The target is a DUF433 domain-containing protein from Nostocaceae.

Target sequence: MKGTSMKVVELVTSIHAYGWSPEELHFQYPHLSMSQIYSALAYYWEHKEEIDTDMQRRFEYAEKLRLEAGESPLAQRLRAEST

Starting binder sequence: SRLVRLARRLIGIMRPALLRRVRRVSAELGLSPGEERREIRRALRELAILAAELIDFAGVVTAKGQLNESSFSIEAALRFKQFSDRVARRIRNN

A model of the two together, with the target as the first chain:
């Protein structure tokens, strides 16, 4: 119902990150129709610059939260074992 | 928590996506099977680090109420994309 532009960003980032086809998107989000999926993709391409900028801002905000929380103890250990 | 469970689900998606990316880049460069296996092993070790960071992040943002599932999914995907691109670039630049 709400968060339609949020859903567009979520679908697009999933495609970019995981290399999903529209059919695989439908498998992962079975409550969306193929029509809704293709509409979201068309919307992305029409507004690409704005959505890409929004995605970068979201990433930067999340990075700030992660850095403020400090490094994961498990990640520290795994990283040390790799060197 | 729901975000920790989501993080684990997303990590399960990330591994096959990473392997597909590494294999494709390796094929484009004509890497031997042995070279490809080494790149896969390295990429998977690095993914384990990313996975640990995502699970911890899910716990932290849950405790602070800072992200919903959609926002967390977006952030995880973007972080994985940056990571996957770095791996591909490294393979191509060697």
């Amino acid at each position: 119902m709400k968060g339609t532009s949020m859903k567009v960003v979520e679908l697009v980032t999933s495609i970019h990150a995981y290399g999903w086809s529209p059919e695989e998107l439908h498998f992962q989000y079975p409550h969306l129709s193929m029509s809704q999926i293709y509409s979201a993709l068309a919307y992305y391409w029409e507004h690409k610059e704005e959505i890409d900028t929004d995605m970068q801002r979201r990433f930067e905000y999340a990075e700030k939260l992660r850095l403020e929380a400090g490094e994961s103890p498990l990640a520290q250990r795994l990283r040390a074992e790799s060197t | 928590s729901r975000l920790v469970r989501l993080a684990r689900r997303l990590i399960g998606i990330m591994r096959p996506a990473l392997l597909r990316r590494v294999r494709r880049v390796s094929a484009e460069l004509g890497l031997s099977p042995g070279e490809e296996r080494r790149e896969i092993r390295r990429a998977l070790r690095e993914l384990a680090i990313l996975a640990a960071e995502l699970i911890d992040f899910a716990g932290v943002v849950t405790a602070k109420g800072q992200l919903n599932e959609s926002s967390f999914s977006i952030e995880a995907a973007l972080r994985f994309k940056q990571f996957s691109d770095r791996v591909a670039r490294r393979i191509r630049n060697n």

All structures and binding effects described here are computed, not measured.

If Phe80Leu is applied to the starting binder, predicted binding goes down. In helix 3, binder Phe80 lies against target Ala17 and Tyr18, whereas leucine reaches only Tyr18. Binder Ala77 also loses Tyr18, although binder Arg45 picks up target Ser82. The broad aromatic ring probably covers this patch better than leucine can. The starting design remains the current lead.

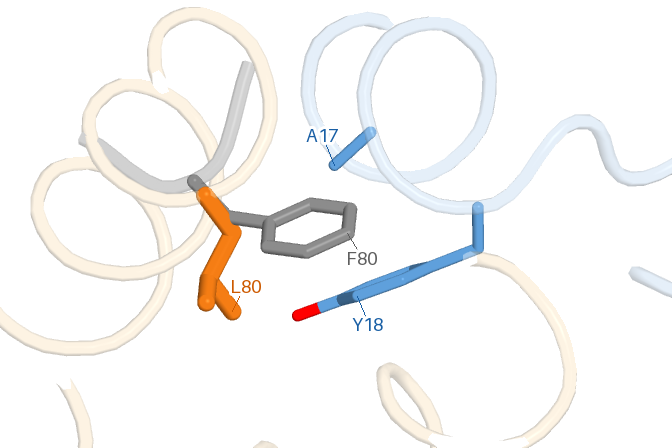
Phe80Leu beside target Ala17 and Tyr18, with the old side chain in gray, the new one in orange and target residues in blue. These views use one predicted model apiece and draw its polar contacts as dashes; some don't hold up in repeat predictions, and the text doesn't count them.

Evaluated together, Ala48Leu + Gln66Met neither help nor hurt predicted binding. Binder position 48, in helix 2, only grazes target Leu78 with either side chain, and loop position 66 rests on target Leu65 as either glutamine or methionine. The added hydrophobic surface finds no new partner, and the pair is not kept.

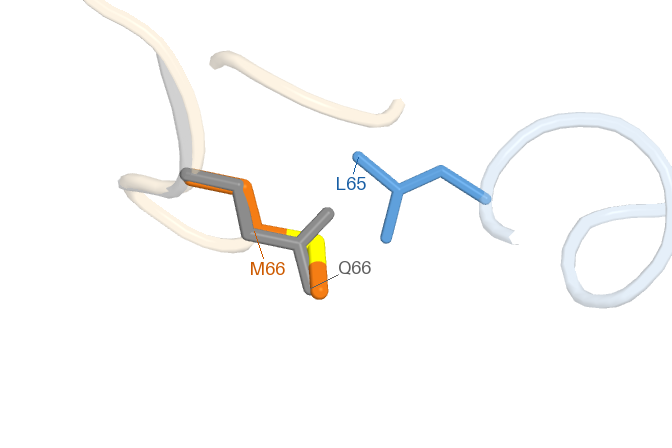
Gln66Met beside target Leu65.

Modelling places Gln82Asn level with the current lead. Binder Gln82, in helix 3, packs against target Phe59, and asparagine, one methylene shorter, scarcely reaches that ring. This particular contact therefore seems to contribute little. Gln82 is retained.

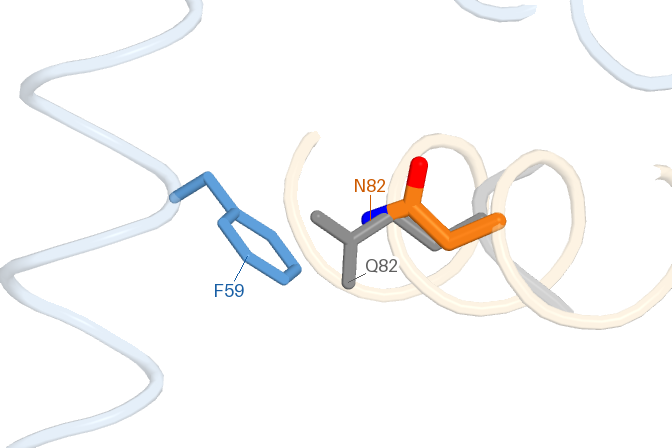
Gln82Asn beside target Phe59.

With Leu10Val in helix 1 of the binder, predicted binding stays flat. Both leucine and valine make only marginal contact with target Tyr18, so the smaller side chain presumably has little to lose. The current lead is unchanged.

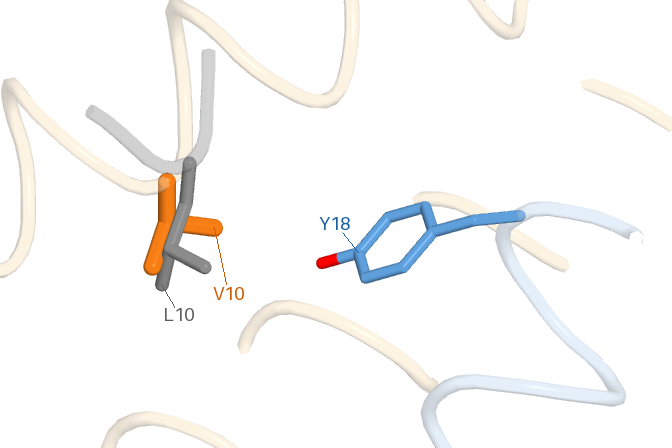
Leu10Val near target Tyr18.

On evaluation, Leu78Met helps predicted binding. This helix 3 position of the binder sits against target Thr13, Met55 and Phe59 both before and after the replacement, while binder Phe57 loses its contact with target Ala62. These contacts do not explain the gain, though the flexible, unbranched methionine may fit the largely hydrophobic site more comfortably. The variant becomes the current lead.

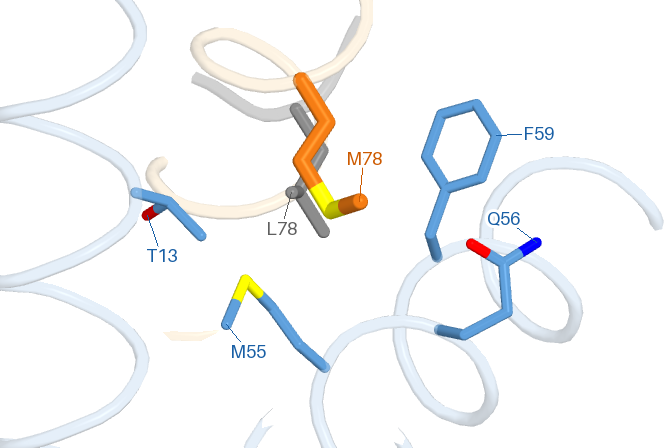
Leu78Met among target Thr13, Met55, Gln56 and Phe59.

The prediction for Arg79Pro falls below that for the current lead. Binder Arg79, in helix 3, lies against target Arg66 despite their shared positive charge. Proline removes that pairing and touches target Phe59 instead. Nearby, binder Ile74 and Glu75 gain contact with target Arg58, and Glu75 trades packing on target Phe59 for a hydrogen bond to its backbone. Further away, binder Asp56 loses its hydrogen bond to target Ser72, and binder Leu67 leaves target Tyr61. Proline lacks the amide hydrogen that a helix relies on, so distortion of helix 3 is a plausible cause. The replacement is dropped.

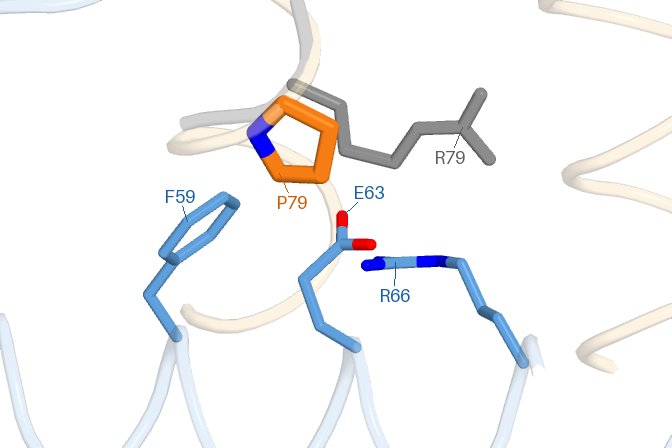
Arg79Pro with target Phe59, Glu63 and Arg66.

If Leu10Tyr + Arg79Met are introduced, binding is expected to stay about the same. Binder Tyr10 still only brushes target Tyr18. Binder Met79 keeps the contact with target Arg66 without the like charge; meanwhile binder Ile74 gains target Arg58 and binder Met78 loses target Met55. The charge repulsion appears to be no great burden, although opposing effects within the pair cannot be excluded. Neither replacement is carried forward.

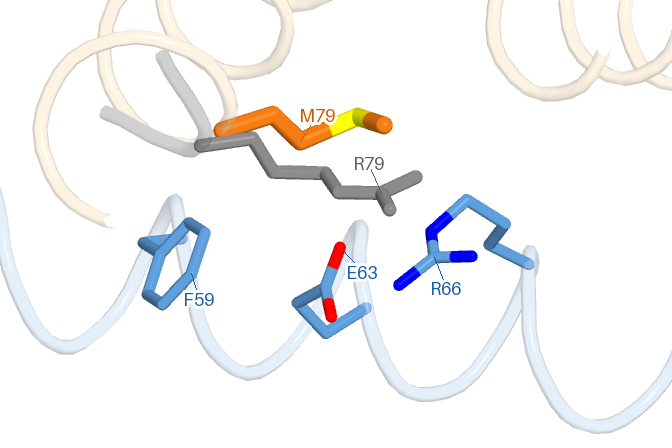
Arg79Met with target Phe59, Glu63 and Arg66.

Evaluation of Phe57Tyr indicates that it hurts computed binding. Binder Phe57, in helix 2, rests on target Leu65 and Arg66, while tyrosine contacts Ala62 and Leu65. Binder Leu67 loses target Tyr61 and Leu65, and binder Glu53 leaves target Ala75 and lies near the similarly charged target Glu71. A new salt bridge from binder Arg79 to target Glu63 does not make up the difference. Accommodating the hydroxyl may disturb the surrounding packing, and Phe57 stays.

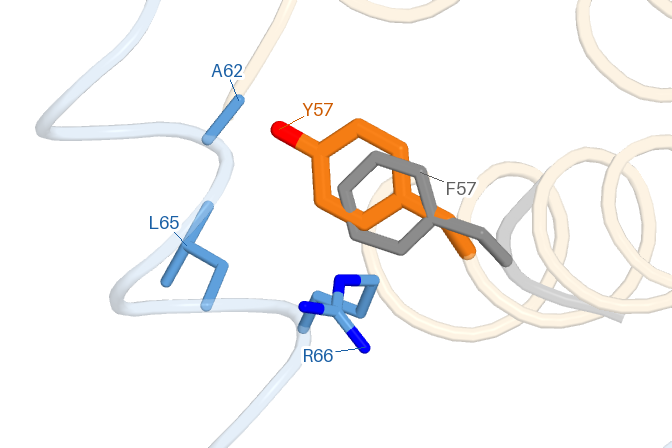
Phe57Tyr with target Ala62, Leu65 and Arg66.

Modelling puts Glu53Phe far below the current lead. From helix 2, binder Glu53 touches target Ala75 and forms a salt bridge with target Arg79. Phenylalanine gives up both and lies against target Arg66 instead. The binder's own Arg79 gains a salt bridge to target Glu63, without rescuing the variant. The size of the drop suggests that an acidic partner for target Arg79 is worth much more here than hydrophobic bulk. Glu53 is retained.

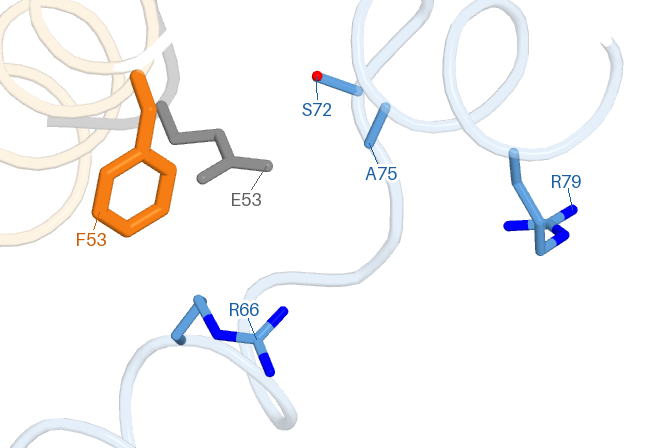
Glu53Phe with target Arg66, Ser72, Ala75 and Arg79.

When Arg45Asn is applied to helix 2 of the binder, predicted binding holds steady. Neither side chain makes a persistent contact with the target, which is consistent with the indifference to length and charge. The replacement is not adopted.

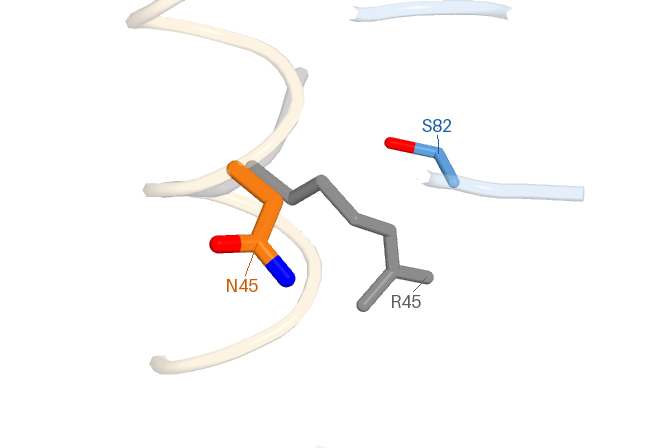
Arg45Asn with target Ser82.

Assessed as a pair, Arg20Lys + Ala76Gln weaken predicted binding. Binder Arg20, in helix 1, donates a hydrogen bond to the backbone of target Tyr18, whereas lysine has no lasting contact. In helix 3, binder Ala76 just skims Tyr18, and glutamine loses even that. The missing hydrogen bond is the likelier cause, since lysine keeps the charge but not the reach or geometry of arginine, but neither replacement is tested alone. Both are discarded.

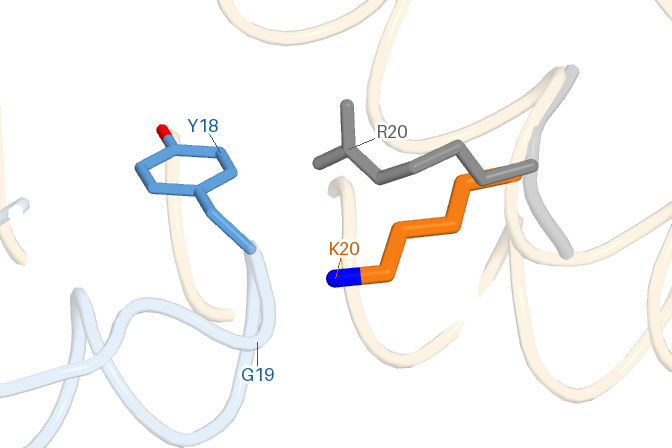
Arg20Lys beside target Tyr18 and Gly19.

Computation ranks Glu75His above the current lead. Binder Glu75, in helix 3, contacts target Phe59, Ala62 and Glu63, which brings two negative charges close together. Histidine preserves the packing against Phe59 and Ala62 and forms a hydrogen bond with Glu63. Exchanging a repulsion for a favorable polar interaction probably accounts for the improvement. The current lead now carries Leu78Met + Glu75His.

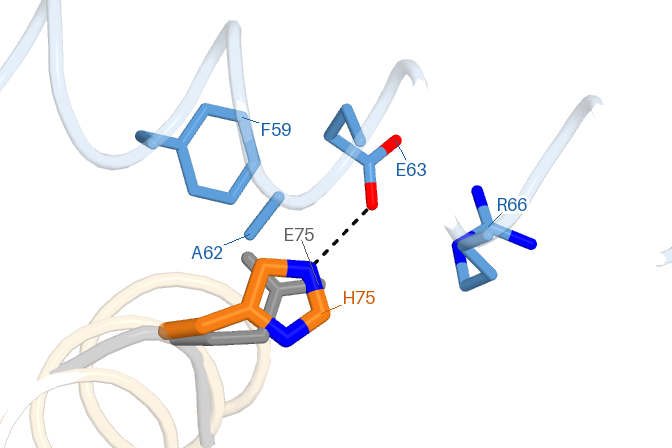
Glu75His with target Phe59, Ala62, Glu63 and Arg66.

If Ala52Leu is added, modelled binding is essentially unchanged. Binder Ala52, in helix 2, fits against target Leu74 and Ala75, while leucine reaches target Leu78 instead. Binder Phe57 gains target Ala62 and binder Glu53 loses target Ala75. The larger side chain seems to redistribute the packing without improving it, and Ala52 stays.

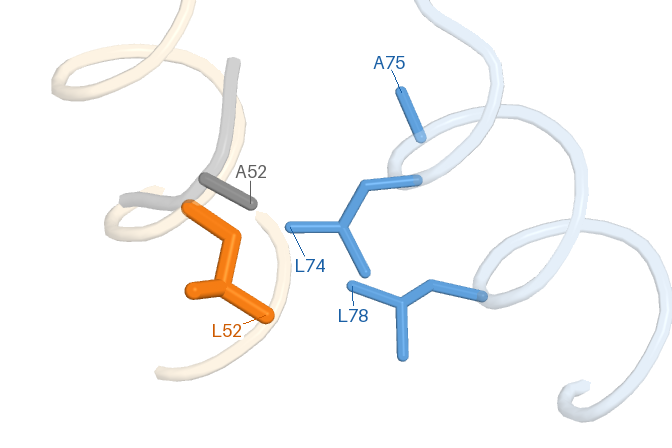
Ala52Leu with target Leu74, Ala75 and Leu78.

Evaluation of Asn68Tyr shows neither benefit nor harm to predicted binding. Binder Asn68 sits in a loop and makes glancing contact with target Met6, and tyrosine makes no consistent contact at all. The ring apparently finds no surface to settle on, and the current lead stands.

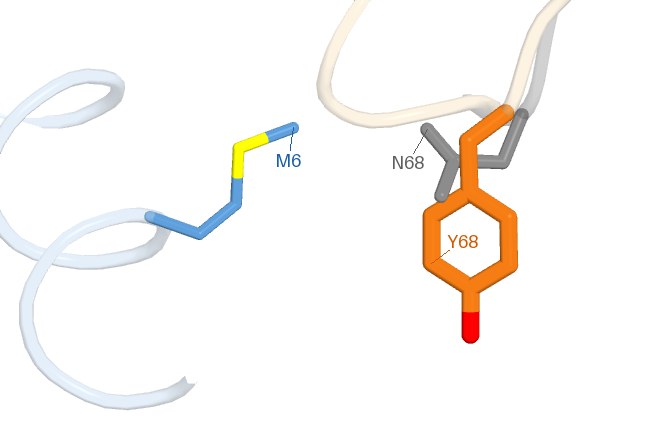
Asn68Tyr with target Met6.

The calculation places Ala77Phe + Lys81Leu far below the current lead. Both binder positions are in helix 3. Phe77 keeps the alanine's contacts with target Thr13 and Tyr18 and adds Ser14, while Leu81, like the lysine, lies on target His16 and Ala17. However, target Glu10 loses both its hydrogen bond from binder Ser70 and its packing with binder Ile74, and a hydrogen bond between binder Arg9 and target Gln28 disappears. A bulky ring in place of alanine may wedge the helix away from the target, though the loss of lysine could also contribute. The pair is rejected.

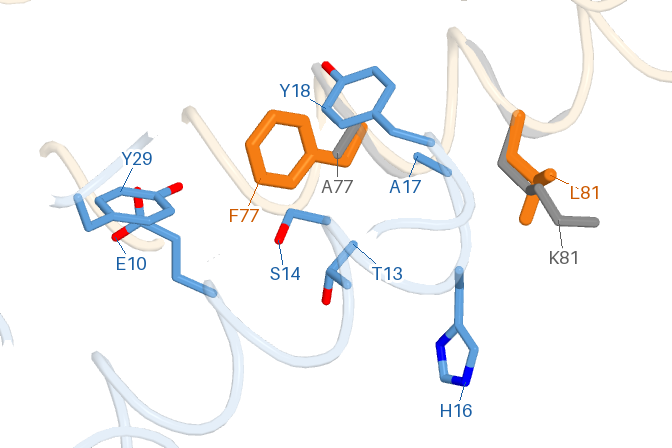
Ala77Phe + Lys81Leu with target Glu10, Thr13, Ser14, His16, Ala17, Tyr18 and Tyr29.

If Asp56Tyr + Ile74Val are applied, predicted binding goes up. In helix 2, binder Asp56 touches target Ser72 and forms hydrogen bonds with it and with the backbone of target Leu74. Tyrosine gives up those bonds and lies along target Glu71, Ser72 and Pro73, where a loop enters a helix. Binder Glu53 now contacts Ser72 and hydrogen bonds to its backbone. In helix 3, binder Val74 keeps the isoleucine's contacts with target Val9 and Glu10 and adds Met6. Broader packing at either site could underlie the gain, so neither replacement can be credited alone. Both are kept.

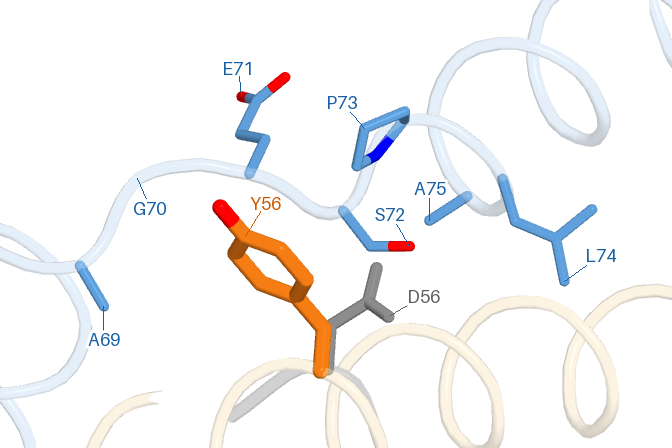
Asp56Tyr beside the target segment from Ala69 to Ala75.

The best design overall carries Asp56Tyr + Ile74Val + Glu75His + Leu78Met. It is predicted to bind far better than the starting design, and its interface is modelled with confidence.

Final binder sequence: SRLVRLARRLIGIMRPALLRRVRRVSAELGLSPGEERREIRRALRELAILAAELIYFAGVVTAKGQLNESSFSVHAAMRFKQFSDRVARRIRNN

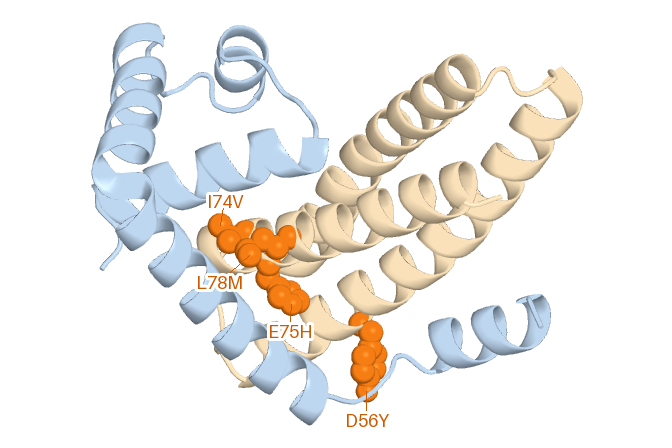
The final complex, with the target in pale blue, the binder in pale orange and side chains that differ from the start as orange spheres.

The predictions favor a binder that engages three regions of this target. Around target Ala17 and Tyr18, they favor an aromatic ring at binder position 80 and, on the evidence of paired replacements, arginine at 20 and a small residue at 77 alongside Lys81. Binder Ile13 and Ala17 add packing here but are untested. Around target Met55, Phe59 and Glu63, they favor flexible, hydrophobic methionine at binder position 78 and a non-acidic hydrogen-bonding residue such as histidine at 75, with binder Phe57 covering nearby target Leu65 and Arg66. Along target Glu71 to Arg79, they favor glutamate at binder position 53 for its salt bridge, and tyrosine at 56 when combined with valine at 74, which lies across the interface by target Met6.

The changes to avoid are phenylalanine in place of binder Glu53, the Ala77Phe + Lys81Leu and Arg20Lys + Ala76Gln pairs, proline at binder position 79, a ring hydroxyl at 57 and leucine at 80. Larger side chains at peripheral binder positions 10, 48 and 68 bring no predicted benefit.